The target was a PRC-barrel domain containing protein from Actinomycetes.

Target sequence: MGYRERRVEMIARAAAPYLEPGEQIRTGFMTVTGSGIITVPAETIVVTDRAVLVVGRDGAQRLPRDVRFGKPSGIYHKFELDRTYKVHRQWFKEVVAADEALGASSTDDGPAAGPAAGEH

Starting binder sequence: EDFISISQIYDVDGERLYILPNIFIRNGKPYADIYIDFEKSGKEVSLEVDVDGMTLKELMEKVYNKAKKAVKALKKGKSEEEIEEMLEKV

Co-folded model of the target and the binder:
């Protein structure tokens, strides 16, 4: 099983208990917590055709699908939903894919841009 | 899924690699899932290594040796799949 297939399966497994009938996964990525170079898994973000699911140890939170995560760079990318999240470079293509699925890049709207542009 | 990650950056022969060993336990034994990102080419590879009996120092040395081989293969024009297969042989 390839590394990309393993990532897709991990996202699908995380989302499965919380999907509505007919809801389609667009992409997803695992966030991390920690200090400096040492990190551990945190919530998994699943972007669907209807919502952003924040999947944690104790369940999932369903958020509106109107958030842009921002163009990632460097080693870790931070973005804002209900709080600040951090994602390692290994997931940057999935972060970009999430914003592309919304129909615009993270920087296209200025004041109308999603939370990733407006909050820390 | 309980793992710990130790993010590393290597510069090897003009190529910058972002490397993330994810260390986890499966059935009482330690394994590492080693993600490697090649900055210039944009290629990504990942491989799983049985690390039972290794110290952290030994694992990091193995990671560095694999990084050197990975850059060599990359410069020969190998695909992501070819690089993964080659690295799994060592």
């Amino acid at each position: 099983m390839g590394y990309r297939e393993r990532r897709v399966e991990m996202i699908a497994r995380a989302a499965a208990p919380y999907l509505e009938p007919g809801e389609q996964i667009r992409t997803g990525f695992m966030t991390v917590t920690g200090s400096g170079i040492i990190t551990v898994p945190a919530e998994t973000i699943v972007v669907t055709d209807r919502a952003v699911l924040v999947v944690g140890r104790d369940g999932a939170q369903r958020l509106p699908r109107d958030v842009r995560f921002g163009k990632p760079s460097g080693i870790y990318h931070k973005f804002e939903l209900d709080r600040t999240y951090k994602v390692h470079r290994q997931w940057f293509k999935e972060v970009v894919a999430a914003d592309e699925a919304l129909g615009a890049s993270s920087t296209d709207d200025g004041p109308a841009a999603g939370p990733a542009a407006g909050e820390h | 899924e309980d793992f710990i990650s130790i993010s590393q950056i290597y510069d090897v022969d003009g190529e910058r690699l972002y490397i993330l060993p994810n260390i986890f336990i499966r059935n009482g034994k330690p394994y590492a899932d080693i993600y490697i990102d090649f900055e210039k080419s944009g290629k990504e590879v990942s491989l799983e290594v049985d690390v039972d009996g290794m110290t952290l120092k030994e694992l990091m040395e193995k990671v560095y040796n694999k990084a050197k081989k990975a850059v060599k293969a990359l410069k020969k024009g190998k695909s992501e799949e070819e690089i993964e297969e080659m690295l799994e042989k060592v």

All structures and outcomes here were computed predictions, plausible but untested by experiment.

## Candidate 1: Y18M, L20F

With the starting design as the reference, Y18M with L20F sharply lowered predicted affinity. Binder Y18 had rested against target I75 and R89, and binder L20 against target H88 and Q90. The mutant could not be placed reliably, and neither mutation could be blamed alone.

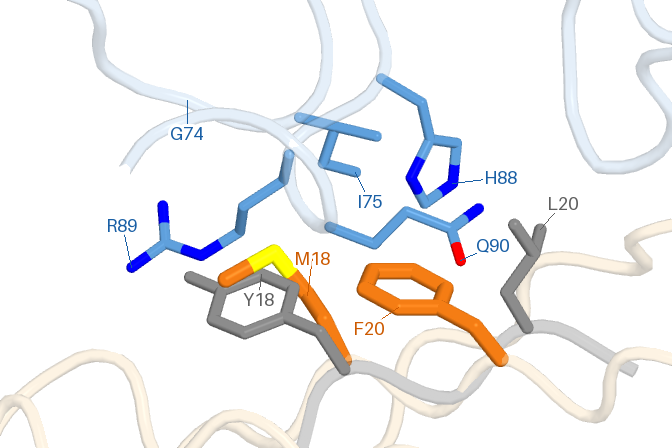
L20F and Y18M near target I75, H88, R89 and Q90, with old side chains gray, new ones orange and target residues blue. Each close-up shows one of several predicted models, with close polar atoms joined by dashes; the text goes by what most predictions agree on, which may be fewer bonds.

## Candidate 2: D37E

Given D37E, modelled binding rose. Glutamate kept the packing and salt bridge with target R89, and its extra methylene may have eased that pairing. Nearby, target R6 traded a salt bridge with binder D33 for a hydrogen bond with binder S46, while binder D2 gained a salt bridge to target R57. This became the reference.

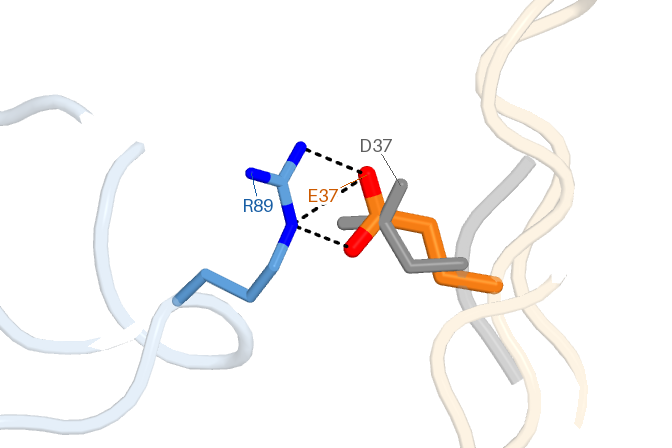
D37E beside target R89.

## Candidate 3: D2A, Y35F

D2A with Y35F seemed to hurt predicted binding. Alanine gave up the salt bridge to target R57, and binder F3 left target M30. Phenylalanine kept the tyrosine's contacts with target Y3 and Q90, which pointed toward the lost charge without clearing the lost hydroxyl.

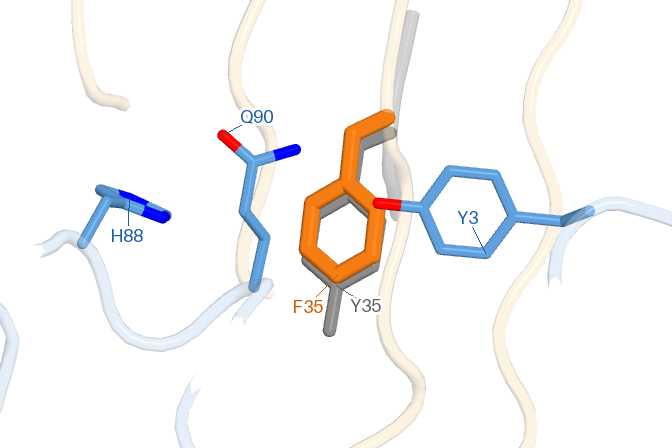
Y35F with target Y3, H88 and Q90.

## Candidate 4: Q8R, Y35E

Against the reference, Q8R with Y35E greatly reduced expected affinity. No dependable complex emerged. Binder Q8 had only grazed target I37, whereas Y35 had leaned on target Y3 and Q90, so replacing that ring with a charge was the likelier cause.

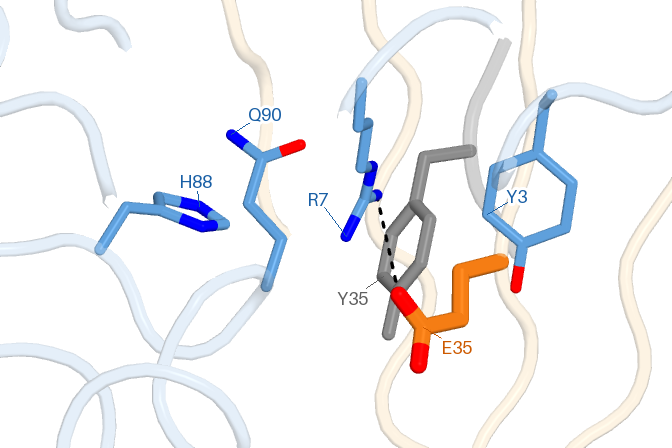
Y35E near target Y3, R7, H88 and Q90.

## Candidate 5: M60L

With M60L, computed binding stayed about level. Neither side chain at this site in the binder's first helix made lasting contact with the target. The mutation was not kept.

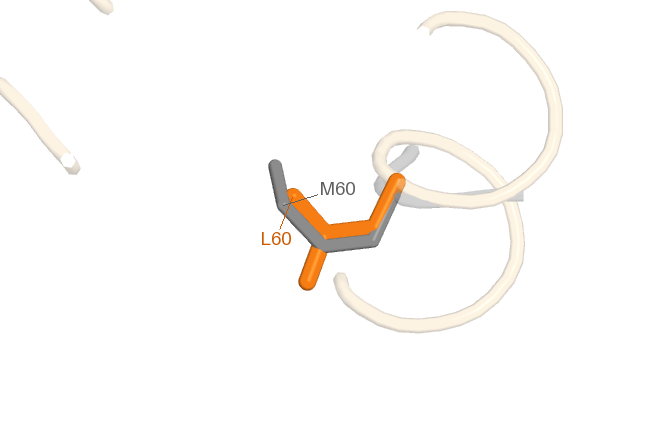
M60L, with no target residue near enough to draw.

## Candidate 6: Y35S, E37R

Y35S with E37R appeared to hurt modelled binding badly. The binder's placement became uncertain. Serine removed the ring that had met target Y3 and Q90, and arginine put a positive charge where glutamate had paired with target R89. Either could have been responsible.

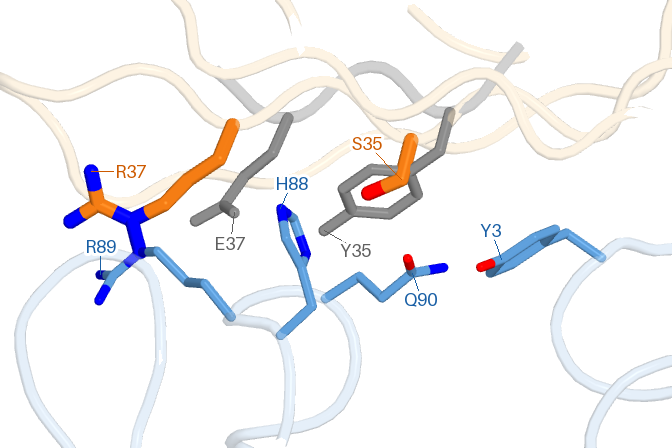
Y35S and E37R with target Y3, H88, R89 and Q90.

## Candidate 7: S7M

S7M left predicted affinity far below the reference. The backbone hydrogen bond to target I37 survived, but methionine packed against target I75 and H88 instead of I37, and binder I9 lost target I75. The longer side chain probably crowded this loop site.

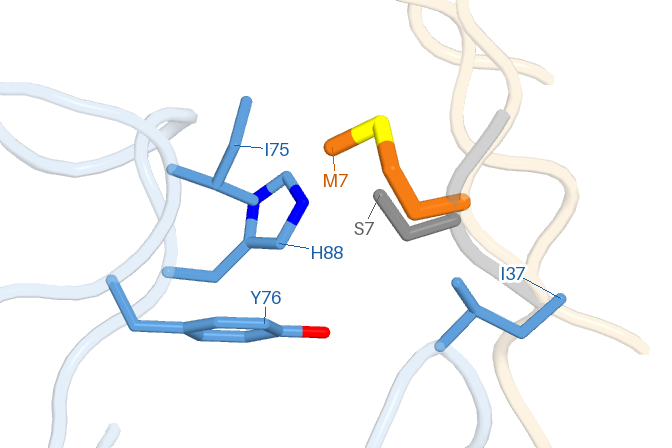
S7M among target I37, I75, Y76 and H88.

## Candidate 8: L20V, Y35I, E37L, S46E

Given L20V, Y35I, E37L and S46E, expected binding dropped. Binder V20 still reached target H88, while I35 kept target Y3 but lost Q90. Binder L37 lay against target R89 and Q90 without a salt bridge. Binder E46 formed one with target R6, apparently too little compensation.

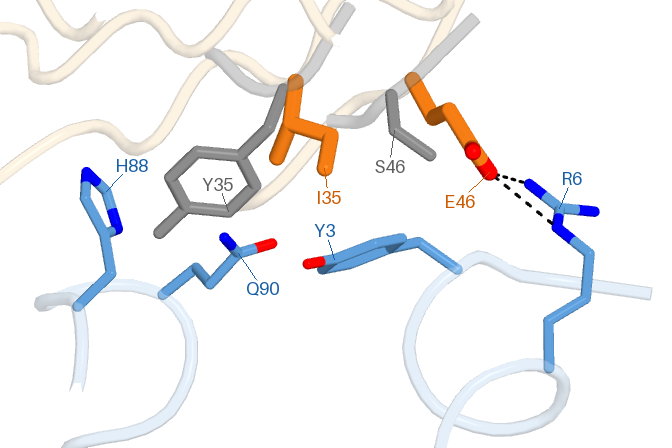
S46E and Y35I with target Y3, R6, H88 and Q90.

## Candidate 9: Q8V, Y35R

Q8V with Y35R looked very damaging to predicted binding. No trustworthy arrangement was found. Binder Q8 had been marginal, so suspicion again fell on position 35, where a flexible cation replaced a ring facing an arginine-rich target surface.

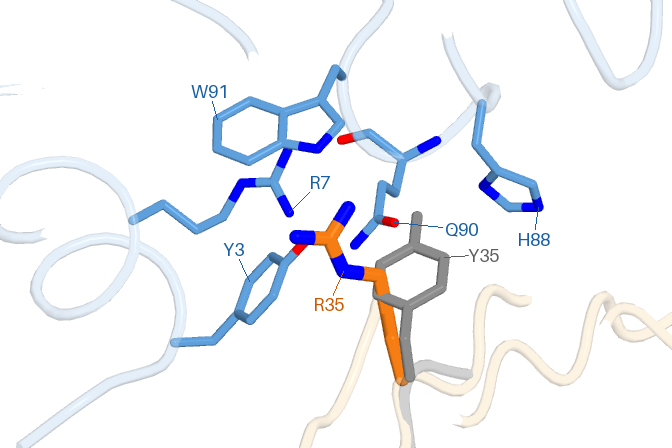
Y35R laid onto the earlier design's pose, near target Y3, R7, H88, Q90 and W91.

## Candidate 10: S5F, E84V

Relative to the reference, S5F with E84V lowered computed affinity. Binder F5 kept the backbone hydrogen bond to target T39 and spread over target M30, V32 and T39 through P41. However, binder F3 lost target M30, binder D2 lost target R57, and binder E44 lost target Y3. The new ring may have displaced its neighbours, though E84V, which removed a glancing contact with target Y3, was not tested separately.

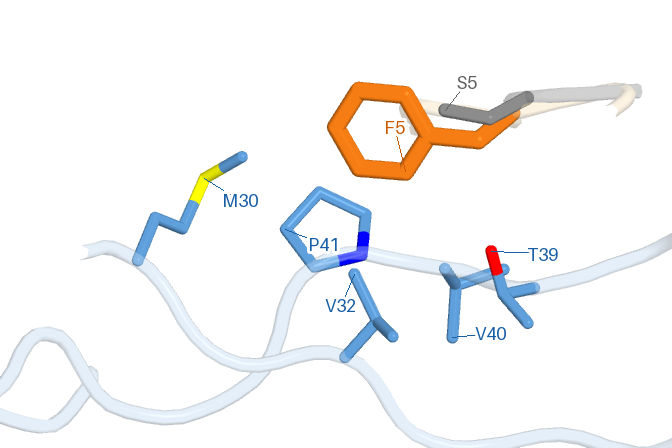
S5F with target M30, V32, T39, V40 and P41.

## Candidate 11: L20A

With L20A, modelled binding fell. Leucine had pressed against target H88, which alanine hardly reached. Binder S7 gained a hydrogen bond to that histidine but stopped packing against target I37. The site seemed to need more nonpolar bulk.

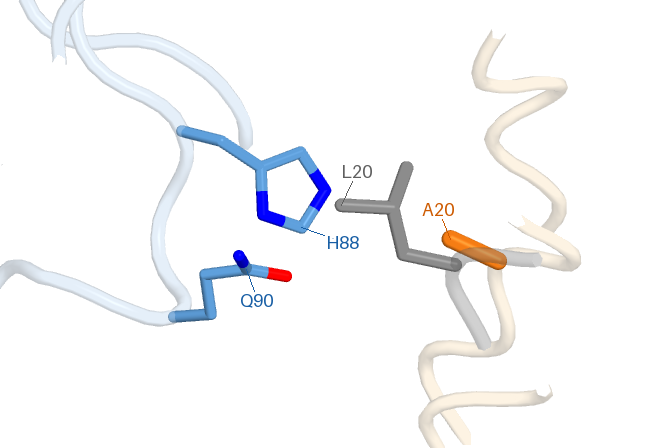
L20A beside target H88 and Q90.

## Candidate 12: L20I

L20I was predicted to hurt binding severely. Leucine's contact with target H88 gave way to a complex too uncertain to interpret. Since isoleucine is the same size, shape presumably mattered, but the contacts did not explain why it fared worse than alanine or the valine-containing candidate.

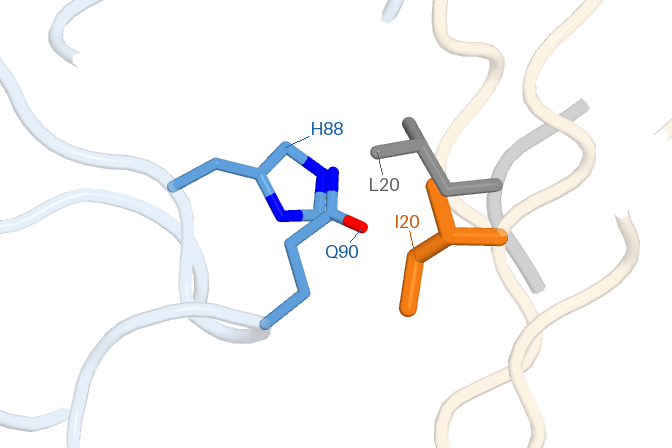
L20I beside target H88 and Q90.

## Candidate 13: F3V, E37Y

Compared with the reference, F3V with E37Y cut expected affinity steeply. The binder had no convincing placement. Valine shrank the side chain that had covered target M30 and P41, and tyrosine removed the charge paired with target R89. Their effects could not be separated.

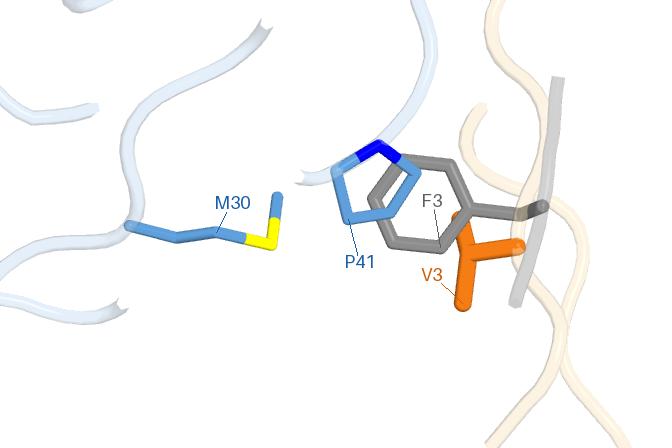
F3V near target M30 and P41.

## Candidate 14: K43D, S46M

Given K43D and S46M, predicted binding rose. Binder S46 had touched target Y3 and hydrogen-bonded to target R6; methionine lay across target Y3, R4 and R7, plausibly using the arginines' nonpolar stems. Target Y3 exchanged binder Y35 and E44 for N22 and D33, and D33 regained its salt bridge to target R6. Binder D43 made no stable contact, though its charge may have suited this basic surface. Both mutations entered the reference.

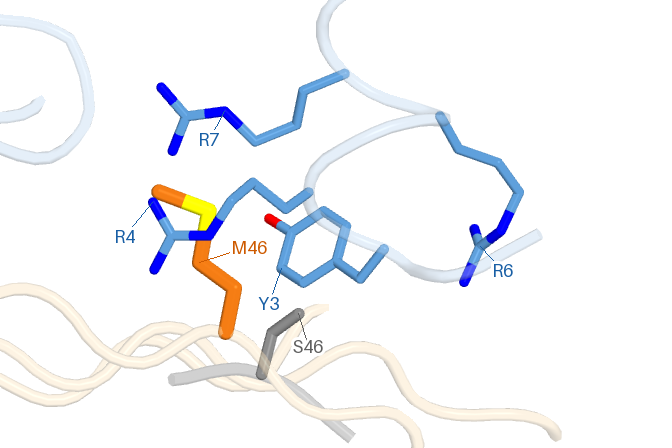
S46M with target Y3, R4, R6 and R7.

## Candidate 15: I34L, Y35W

I34L with Y35W seemed to help computed binding. Binder Y35 had by then packed only against target Q90, whereas the broader indole spanned target H88, R89 and Q90. Binder S7 gained a hydrogen bond to target H88. Position 34 merely brushed target Y3 before and after, making tryptophan the likelier contributor. Both were carried forward.

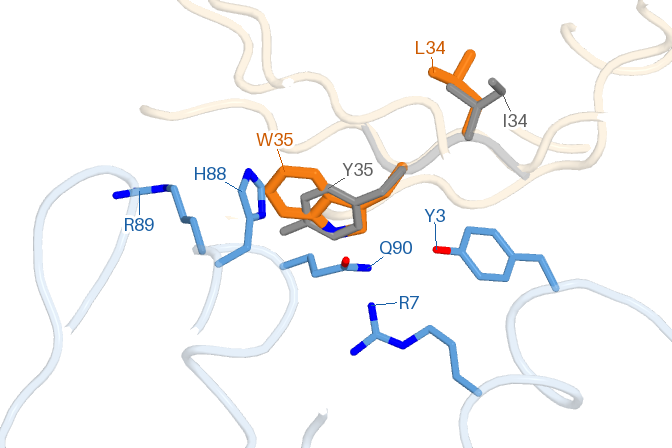
Y35W and I34L with target Y3, R7, H88, R89 and Q90.

## Candidate 16: L34M, W35Y

Against the new reference, L34M with W35Y greatly lowered modelled affinity. Tyrosine held target H88 and Q90 but not R89, and binder M34 had no persistent target contact. Binder S7 and G42 lost hydrogen bonds to target H88 and K93 respectively, and binder L20 lost target Q90. This fitted a preference for the larger ring, again without isolating it.

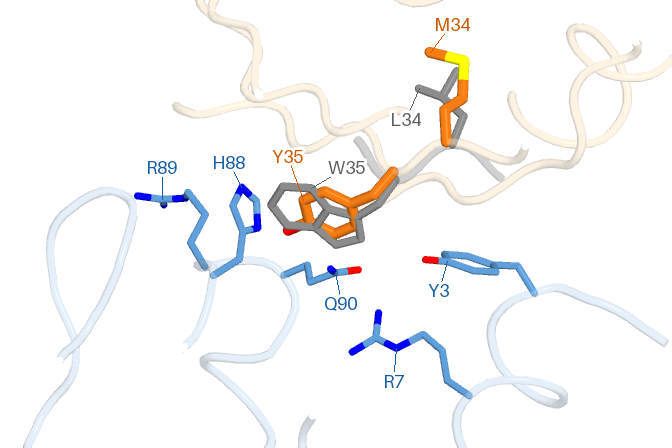
W35Y and L34M with target Y3, R7, H88, R89 and Q90.

## Candidate 17: I9V, V12I, I19V, L74Y

With I9V, V12I, I19V and L74Y, expected binding rose. Binder V9 only skimmed target I75, where isoleucine had packed, and the other positions had no sustained target contact before or after. The contacts did not explain the gain. All four mutations joined the reference.

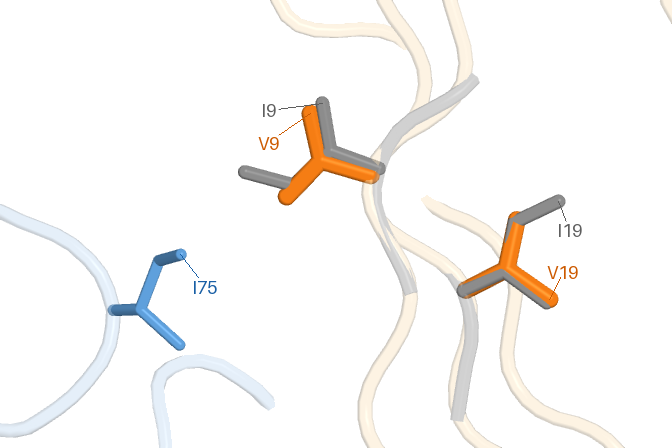
I9V and I19V with target I75.

## Candidate 18: M46K, E88K

M46K with E88K looked strongly harmful to predicted binding. Binder K46 retained target Y3 but lost R4 and R7, and binder N22 and D33 both lost target Y3. Binder position 88 never engaged the target steadily. Repulsion between the added positive charge and the target's arginines was a reasonable inference.

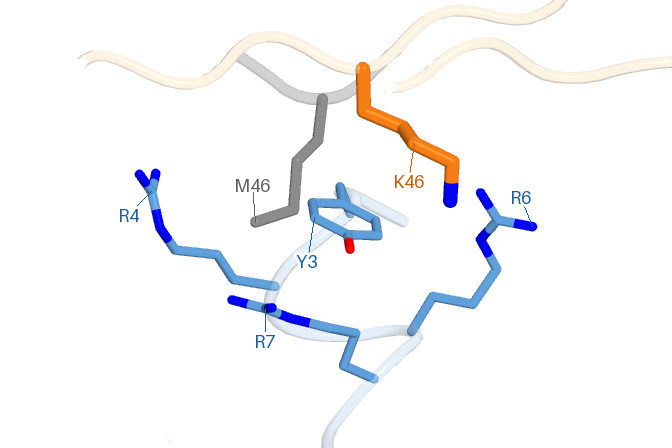
M46K with target Y3, R4, R6 and R7.

## Final design

Candidate 17 was the best overall, with predicted binding far better than the start. It carried I9V, V12I, I19V, I34L, Y35W, D37E, K43D, S46M and L74Y.

Final binder sequence: EDFISISQVYDIDGERLYVLPNIFIRNGKPYADLWIEFEKSGDEVMLEVDVDGMTLKELMEKVYNKAKKAVKAYKKGKSEEEIEEMLEKV

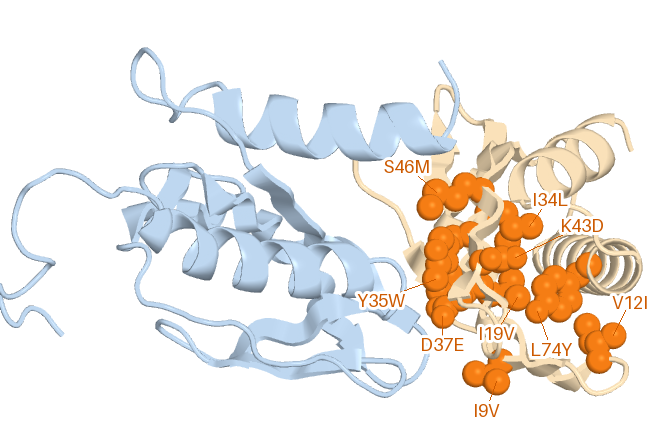
The whole final complex, with the target pale blue, the binder pale orange and side chains that differ from the start as orange spheres.

## What the predictions favored

The predictions favored nonpolar and aromatic cover over target H88, R89 and Q90: leucine specifically at binder position 20 and a large ring at 35, with tryptophan in the best designs. Binder Y18 lay alongside on target I75 and R89. At binder 46, they favored long, uncharged methionine across target Y3, R4 and R7, although it arrived together with K43D.

Acidic binder residues surrounded this core. Glutamate was preferred to aspartate at 37, opposite target R89. In the final model, binder D2 paired with target R57, D33 and E48 with target R6, E44 with target K93, and E80 and E84 with target R4. Small serines at binder 5 and 7 made backbone hydrogen bonds to target T39 and I37, while binder F3 covered target M30 and P41.

The clearest changes to avoid, each tested alone, were methionine at binder 7 and alanine or isoleucine at 20. Combined mutations also argued against bulk at 5, loss of the rings at 3, 18 or 35, loss of the acids at 2 or 37, and new positive charge facing the target's arginines.